Single changes to a minibinder against a Pedobacter DUF5655 protein

The target is a DUF5655 domain-containing protein from Pedobacter.

Target sequence: MNQSEKATAGFLQNKSATSIALFRQLTATLLKIGNVEYHAGKTMIAFSGRINFAYVIQMGKDFIDVVLPFKQPYEDNLCFRKIKAVLGSDDYNHHLRIYHPDDLNEEVISYLKIAYENGK

Starting binder sequence: MSAEVKRLIEGGSAEDSISYMRNALDAGGLSEQDIADLRALHVSIVKKHGKEVPNDVFELSIRLQQLDD

Predicted complex (target, then binder):
Amino acid sequence: MNQSEKATAGFLQNKSATSIALFRQLTATLLKIGNVEYHAGKTMIAFSGRINFAYVIQMGKDFIDVVLPFKQPYEDNLCFRKIKAVLGSDDYNHHLRIYHPDDLNEEVISYLKIAYENGK
Amino acid sequence: MSAEVKRLIEGGSAEDSISYMRNALDAGGLSEQDIADLRALHVSIVKKHGKEVPNDVFELSIRLQQLDD
């Protein structure tokens, strides 16, 4: 098991089976989109191509929270729970909460593709 | 604003500023003034160092925003 896999295993150690399954489905979805790696830090998991483009910031009992930074606020879409401007930057942190595999729908996947294109 | 944060904004390296913020966030127990200082430092990093530290900037922006929760 390489260093990244060990850190990820440690991060997932105390997470629910449901949230781990959702994390794995998100990972599988991103791997279908492109050449994606991920690594666990102290507080979150980051997905990257050339740079980080998506973050799992919380894994609850029956959900995961994902953040996507974009250069514009996509406020016309109901899939984002909240959108927070990054002070001093042109970026907006877009928050998704995924409860079920079906929440990884065509709309969410389209935003994951945009995020990946920003990070490749 | 604390003297250390002011020093970092005025002349600190990106590496020193990022380390200061990460250590403060990791330690916790931040007052409202501590949080305001970290936000000012983060803005300074973004404006001065831009593309040189994009991964650290995004992670730290998320951590700072979590303090609003």

All structures and shifts in binding described here are computed predictions, and none has been checked by measurement.

The first variant makes the change I62Y in helix 4 of the starting binder, the initial baseline. I62 rests against the target's M44, Y55, I57 and V67. Following I62Y, predicted binding is reduced. The tyrosine touches the target's I57 and H95 but leaves the rest of that hydrophobic patch, which probably suits a compact, branched side chain better than a long ring with a polar tip. I62 stays.

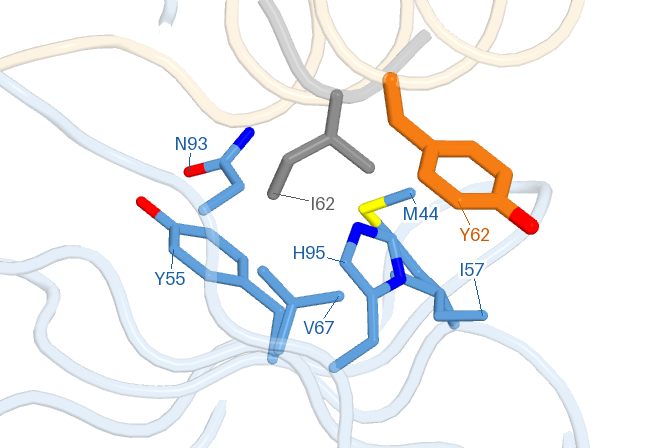
I62Y, with the old side chain in gray, the new one in orange and target residues M44, Y55, I57, V67, N93 and H95 in blue. In every panel, a dashed line is a polar contact in that particular model; the text counts only contacts that most of the models share.

S61L changes the neighboring helix 4 serine, which touches target V86 and hydrogen bonds to target N93. This variant gives a predicted loss of affinity. Leucine still meets V86 but has no hydroxyl to offer N93, and binder V46 slips off target S89. The lost bond or the added bulk may be responsible, and S61 is retained.

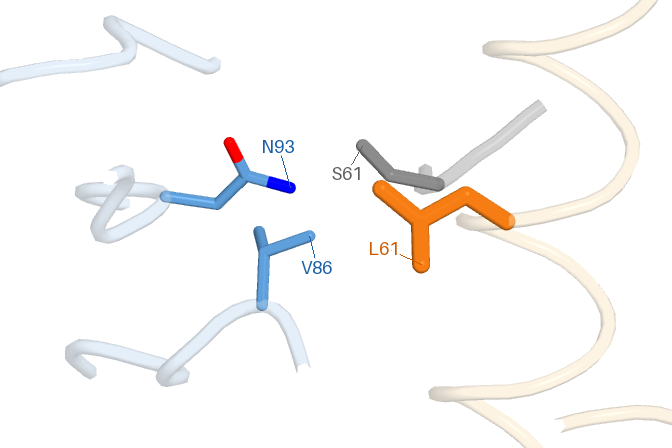
S61L beside target V86 and N93.

In helix 3, H42I replaces a histidine that only grazes the target's V86 and L87. If tested, it is expected to come out about level with the baseline. Isoleucine settles against L87, while binder R22 comes near the similarly charged target K42. The effects may cancel, or both may be small. The change is not kept.

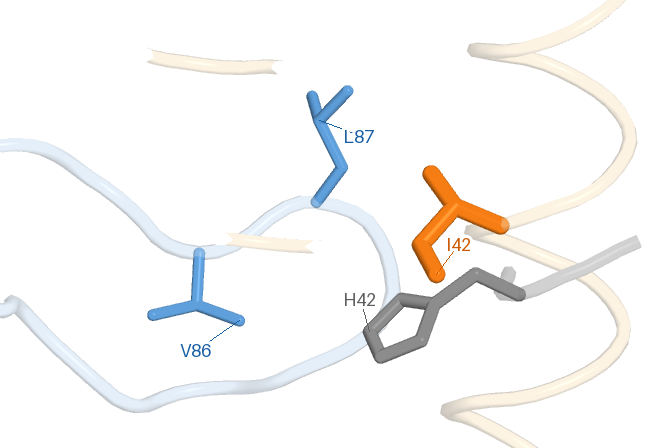
H42I with target V86 and L87.

D69K reverses the charge of the binder's last residue, which forms a salt bridge with target K82. For D69K, modelled binding is lower. The lysine finds no lasting partner on the target, as might be expected when a positive charge replaces an acid that faced another lysine. D69 stays.

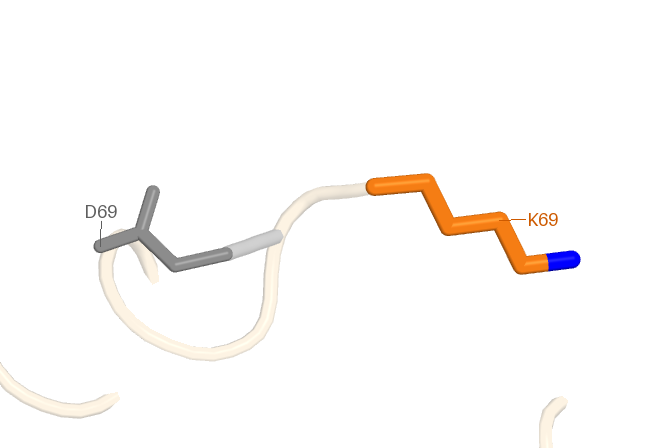
D69K, with the old binder laid onto the new pose and no target residue near enough to draw.

F58R changes a helix 4 phenylalanine that lies against the target's Y55, P69 and D91. Following F58R, predicted binding is greatly enhanced. Arginine keeps the P69 contact and hydrogen bonds to the backbone of target N52. In the nearby binder loop, the K51 backbone bonds to target K71 and E52 forms a salt bridge with target R50, though binder V43 leaves target G88. This partly polar site seems to suit a long side chain that can both pack and donate hydrogen bonds. The variant becomes the baseline.

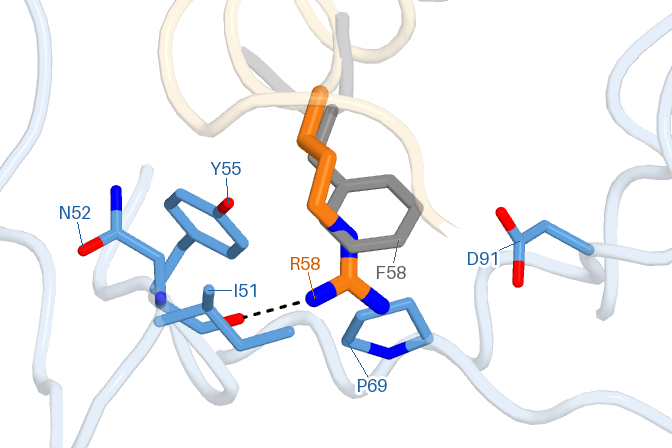
F58R among target I51, N52, Y55, P69 and D91.

Q65N shortens a helix 4 glutamine that touches target K84 and makes hydrogen bonds with it, the A85 backbone and N93. The predicted result is near parity in affinity. Asparagine keeps the K84 packing and the N93 bond. Its other bonds go, as does the one from binder R58 to target N52, but new helix 3 contacts with target L87 and G88 may compensate. The baseline keeps Q65.

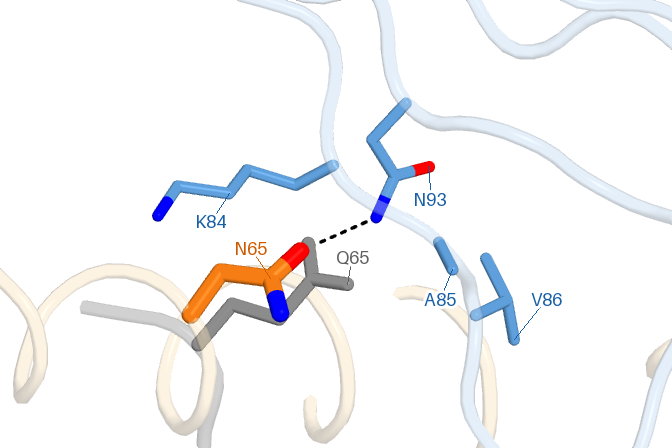
Q65N with target K84, A85, V86 and N93.

E59Y, also in helix 4, replaces a glutamate that leans on target M44. In a test, this variant is predicted to roughly match the baseline. Tyrosine keeps M44 and adds hydrogen bonds to target T43 and the backbone at K42 and T43, while helix 3 gains contacts with target L87 and G88. Binder K51 and R58 lose target K71 and P69, respectively, which perhaps offsets these additions. E59 stays.

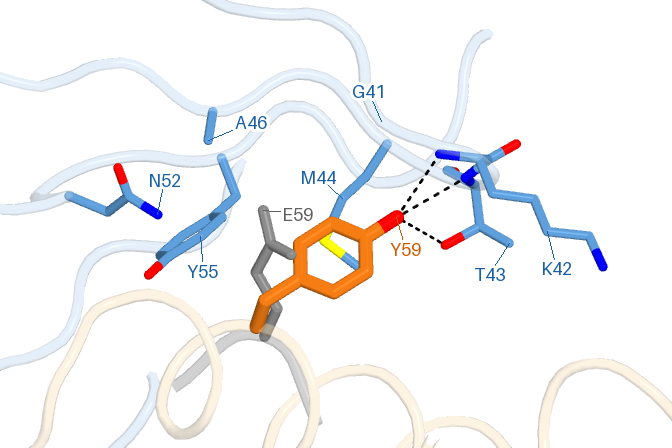
E59Y with nearby target residues, including K42, T43, M44 and Y55.

E52G removes a binder loop side chain that pairs with target R50 and touches target I51. For E52G, computed binding is lower. Glycine holds no stable contact, and binder R58 loses its bond to target N52. The missing side chain and a more flexible loop are both plausible causes. The change is dropped.

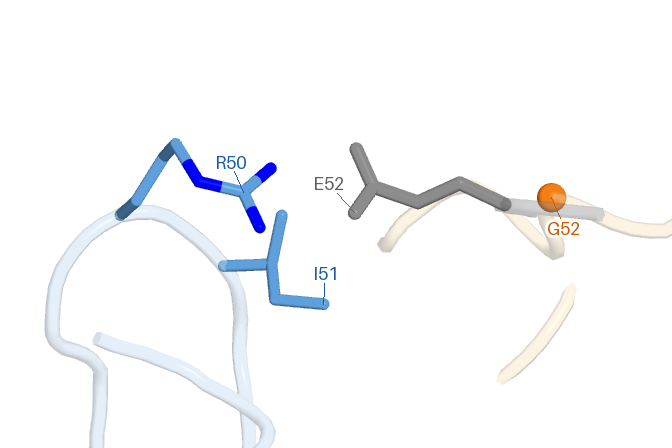
E52G beside target R50 and I51.

N55Q lengthens an asparagine early in helix 4 that touches target I51 and N52 and bonds to the N52 backbone. Following N55Q, binding is predicted to be enhanced. Glutamine keeps that bond and the I51 contact. Binder R39, H42 and V43 gain contacts at target L87 and G88, while binder K51 lets go of target K71, and E52 of target R50 and I51. The longer amide may let the binder seat better, although the same helix 3 contacts came with Q65N and E59Y without a net gain. The baseline now carries F58R and N55Q.

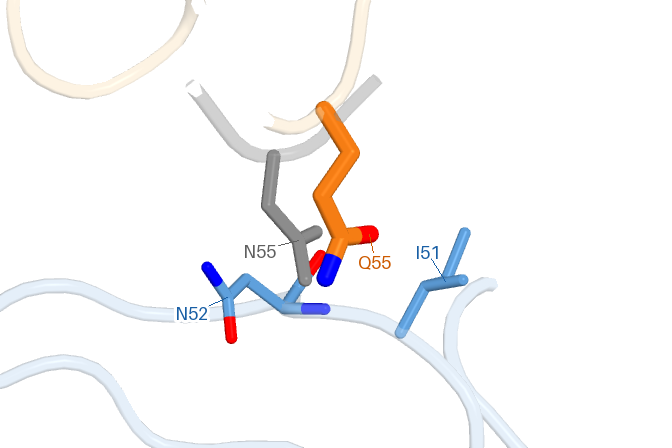
N55Q beside target I51 and N52.

H42F returns to the helix 3 histidine, which now hydrogen bonds to the backbone of target L87. The variant shows a predicted affinity loss. Phenylalanine lies against target V86 and L87 but cannot make that bond, and binder Q55 and E59 lose their bonds to the target backbone. Since isoleucine was tolerated on an earlier baseline, the ring's bulk may matter as much as the missing bond. H42 is retained.

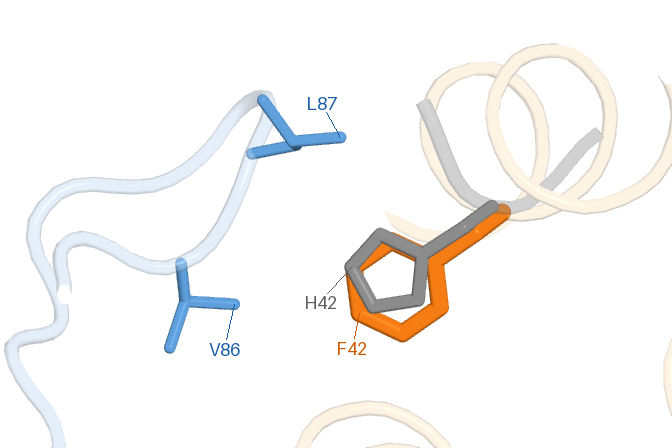
H42F with target V86 and L87.

K51H changes a binder loop lysine that only brushes the target's G88, S89 and D90. If tested, K51H is expected to finish about even with the baseline. Histidine adds a hydrogen bond to the G88 backbone, which may be worth little more than the bond to water it would replace. The change is not carried forward.

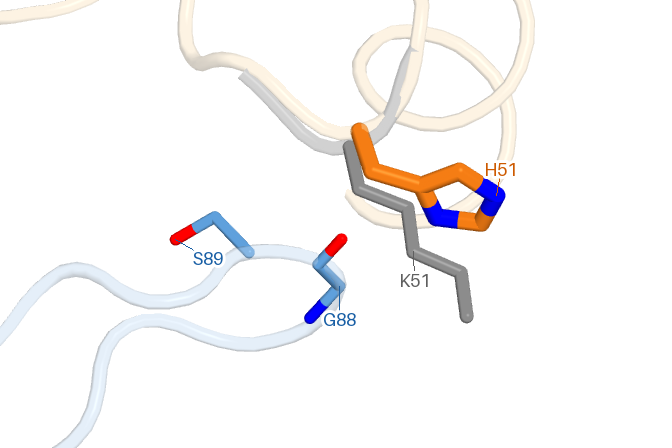
K51H near target G88 and S89.

R58N shortens the helix 4 arginine, which in this baseline lies on target Y55 and P69 and forms a salt bridge with target D91. For R58N, predicted binding is much lower. Asparagine retains only P69, and binder R39, H42 and V43 lose contacts at target L87 and G88. Polarity alone appears insufficient here without arginine's reach and charge. R58 stays.

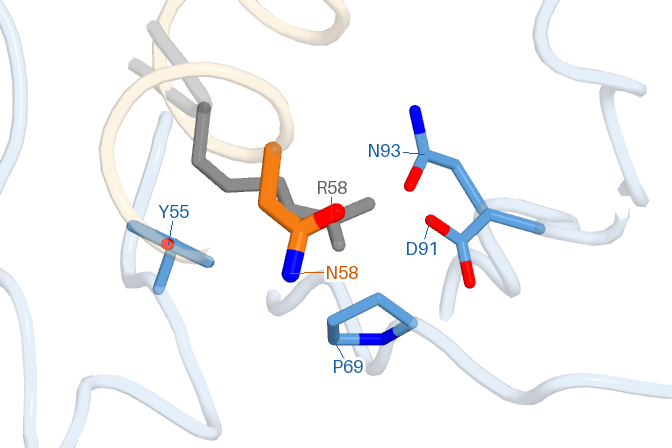
R58N among target Y55, P69, D91 and N93.

V46Y enlarges a helix 3 valine that sits against the target loop at G88 and S89. Following V46Y, modelled binding is reduced. Tyrosine touches the same residues, but binder R39 leaves target L87, and binder E52 loses the salt bridge it now makes with target K71. Binder R58 also ends up near K71's positive charge. The large ring probably nudges the binder out of position, and V46 is kept.

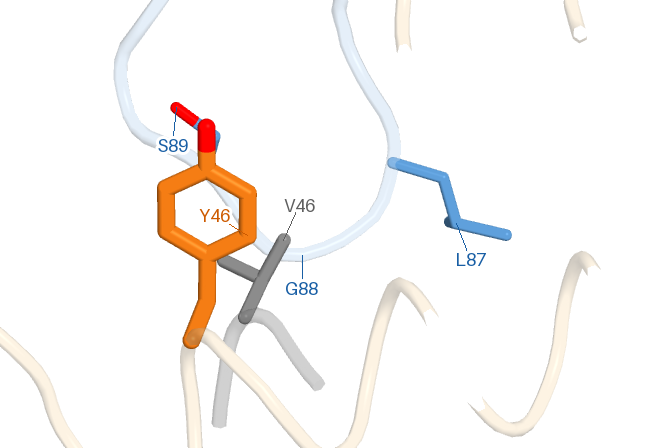
V46Y against target L87, G88 and S89.

V53H changes a binder loop valine that makes only glancing contact with target V86, S89 and D91. The predicted loss of affinity is large. Histidine makes no lasting target contact, and helix 3 loses contacts at target L87 and G88. The residue's own contacts do not explain so large a drop, though valine may help set the loop's shape. V53 stays.

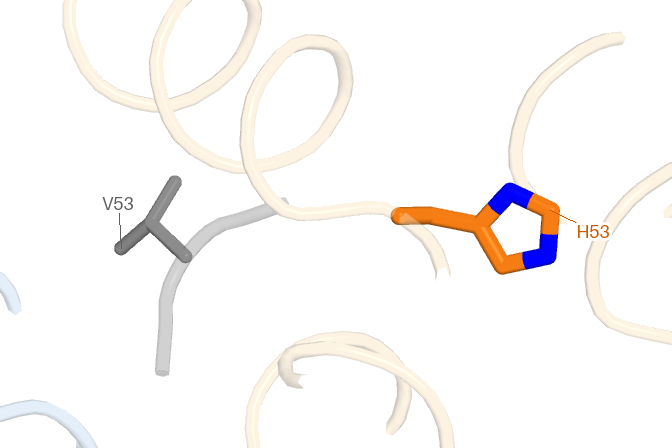
V53H, with the old binder laid onto the new pose and no target residue within drawing range.

R58I puts a branched hydrophobic residue in place of the helix 4 arginine that meets target Y55, P69 and D91. If tested, it is predicted to fall behind the baseline. Isoleucine touches P69 and D91 but cannot pair with the aspartate's charge, and helix 3 again loses contacts. A new salt bridge from binder D26 to target K42 apparently does not make up for this. The result again suggests a need for length and positive charge, and R58 remains.

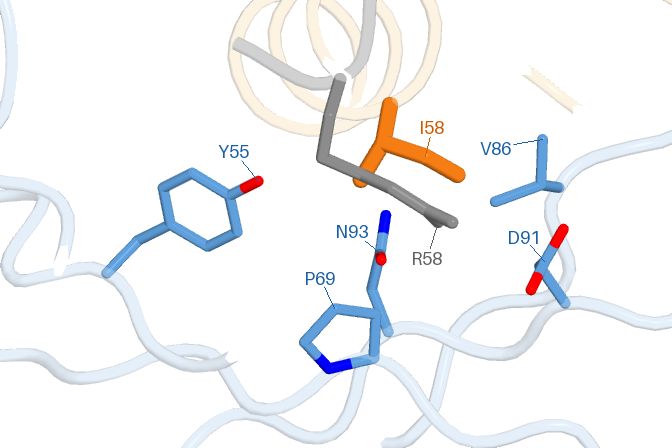
R58I among target Y55, P69, V86, D91 and N93.

D68E lengthens the acid at the end of helix 4 that pairs with target K84. For D68E, computed binding holds about steady. Glutamate makes the same salt bridge, so the flexible lysine can presumably accommodate either length. The baseline keeps D68.

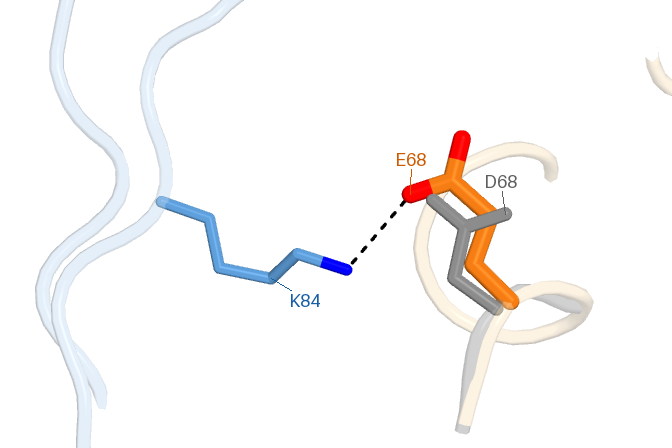
D68E beside target K84.

V46L swaps the helix 3 valine against target G88 and S89 for a longer aliphatic residue. Following V46L, predicted binding is reduced. Leucine keeps only G88, and binder R39, H42 and V43 lose contacts with the same target loop. Together with V46Y, this suggests little room for anything larger than valine. The change is dropped.

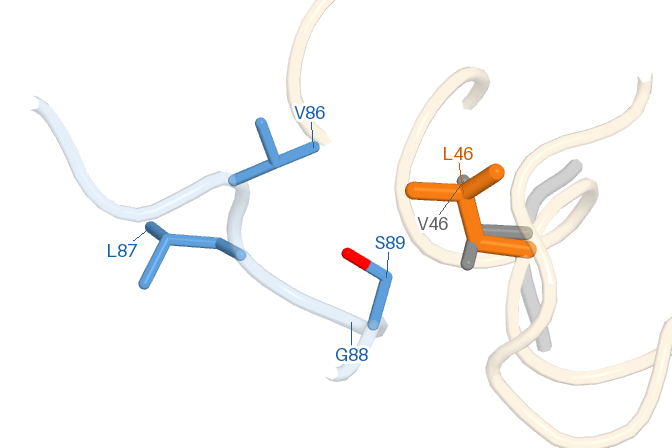
V46L against target V86, L87, G88 and S89.

D26W replaces a helix 2 aspartate that touches target K42. The variant's predicted affinity is roughly on par with the baseline. Tryptophan also lies against K42. Binder E59 gains contacts with target K42 and T43, while binder R63 leaves T43 and D68 loses its salt bridge to target K84. These exchanges may balance, and D26 stays.

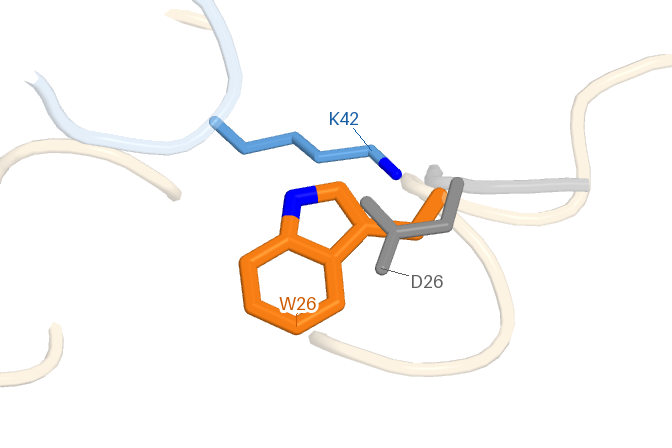
D26W beside target K42.

The best design overall carries F58R and N55Q. It is predicted to bind far better than the starting binder, and its interface is modelled with confidence.

Final binder sequence: MSAEVKRLIEGGSAEDSISYMRNALDAGGLSEQDIADLRALHVSIVKKHGKEVPQDVRELSIRLQQLDD

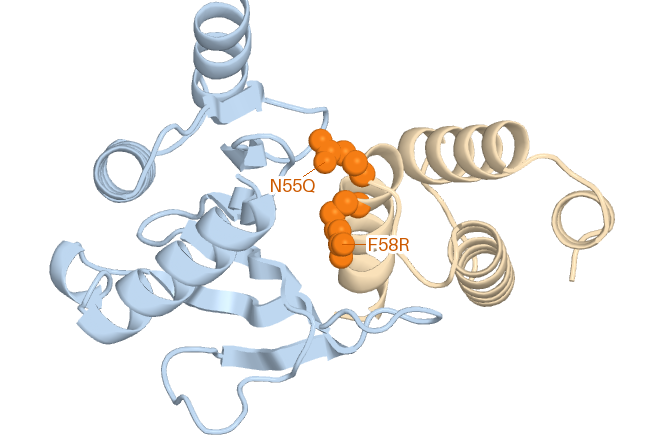
The final complex, with the target in pale blue, the binder in pale orange and the side chains changed by N55Q and F58R as orange spheres.

Against this target, the predictions favor an interface carried mainly by binder helix 4. Position 58 does best with arginine, which can lie along target Y55 and P69 and reach D91; phenylalanine, isoleucine and asparagine all fare worse. Position 55 favors glutamine over asparagine for bonding to the target's N52 backbone, and position 62 favors isoleucine over tyrosine on the hydrophobic patch around target M44, Y55 and V67. Toward the binder's end, either amide serves at 65 against target N93, either acid serves at 68 against target K84, and 69 is better acidic than basic opposite target K82.

Helix 3 supports this by fitting against the target loop from L87 to S89, where the predictions favor the small valine at binder position 46 and disfavor phenylalanine at 42. They also argue against leucine for binder S61, glycine for E52 and especially histidine for V53, even though V53 hardly meets the target. Larger aromatic residues at binder positions 26 and 59, or an added hydrogen bond from 51, bring no clear predicted gain.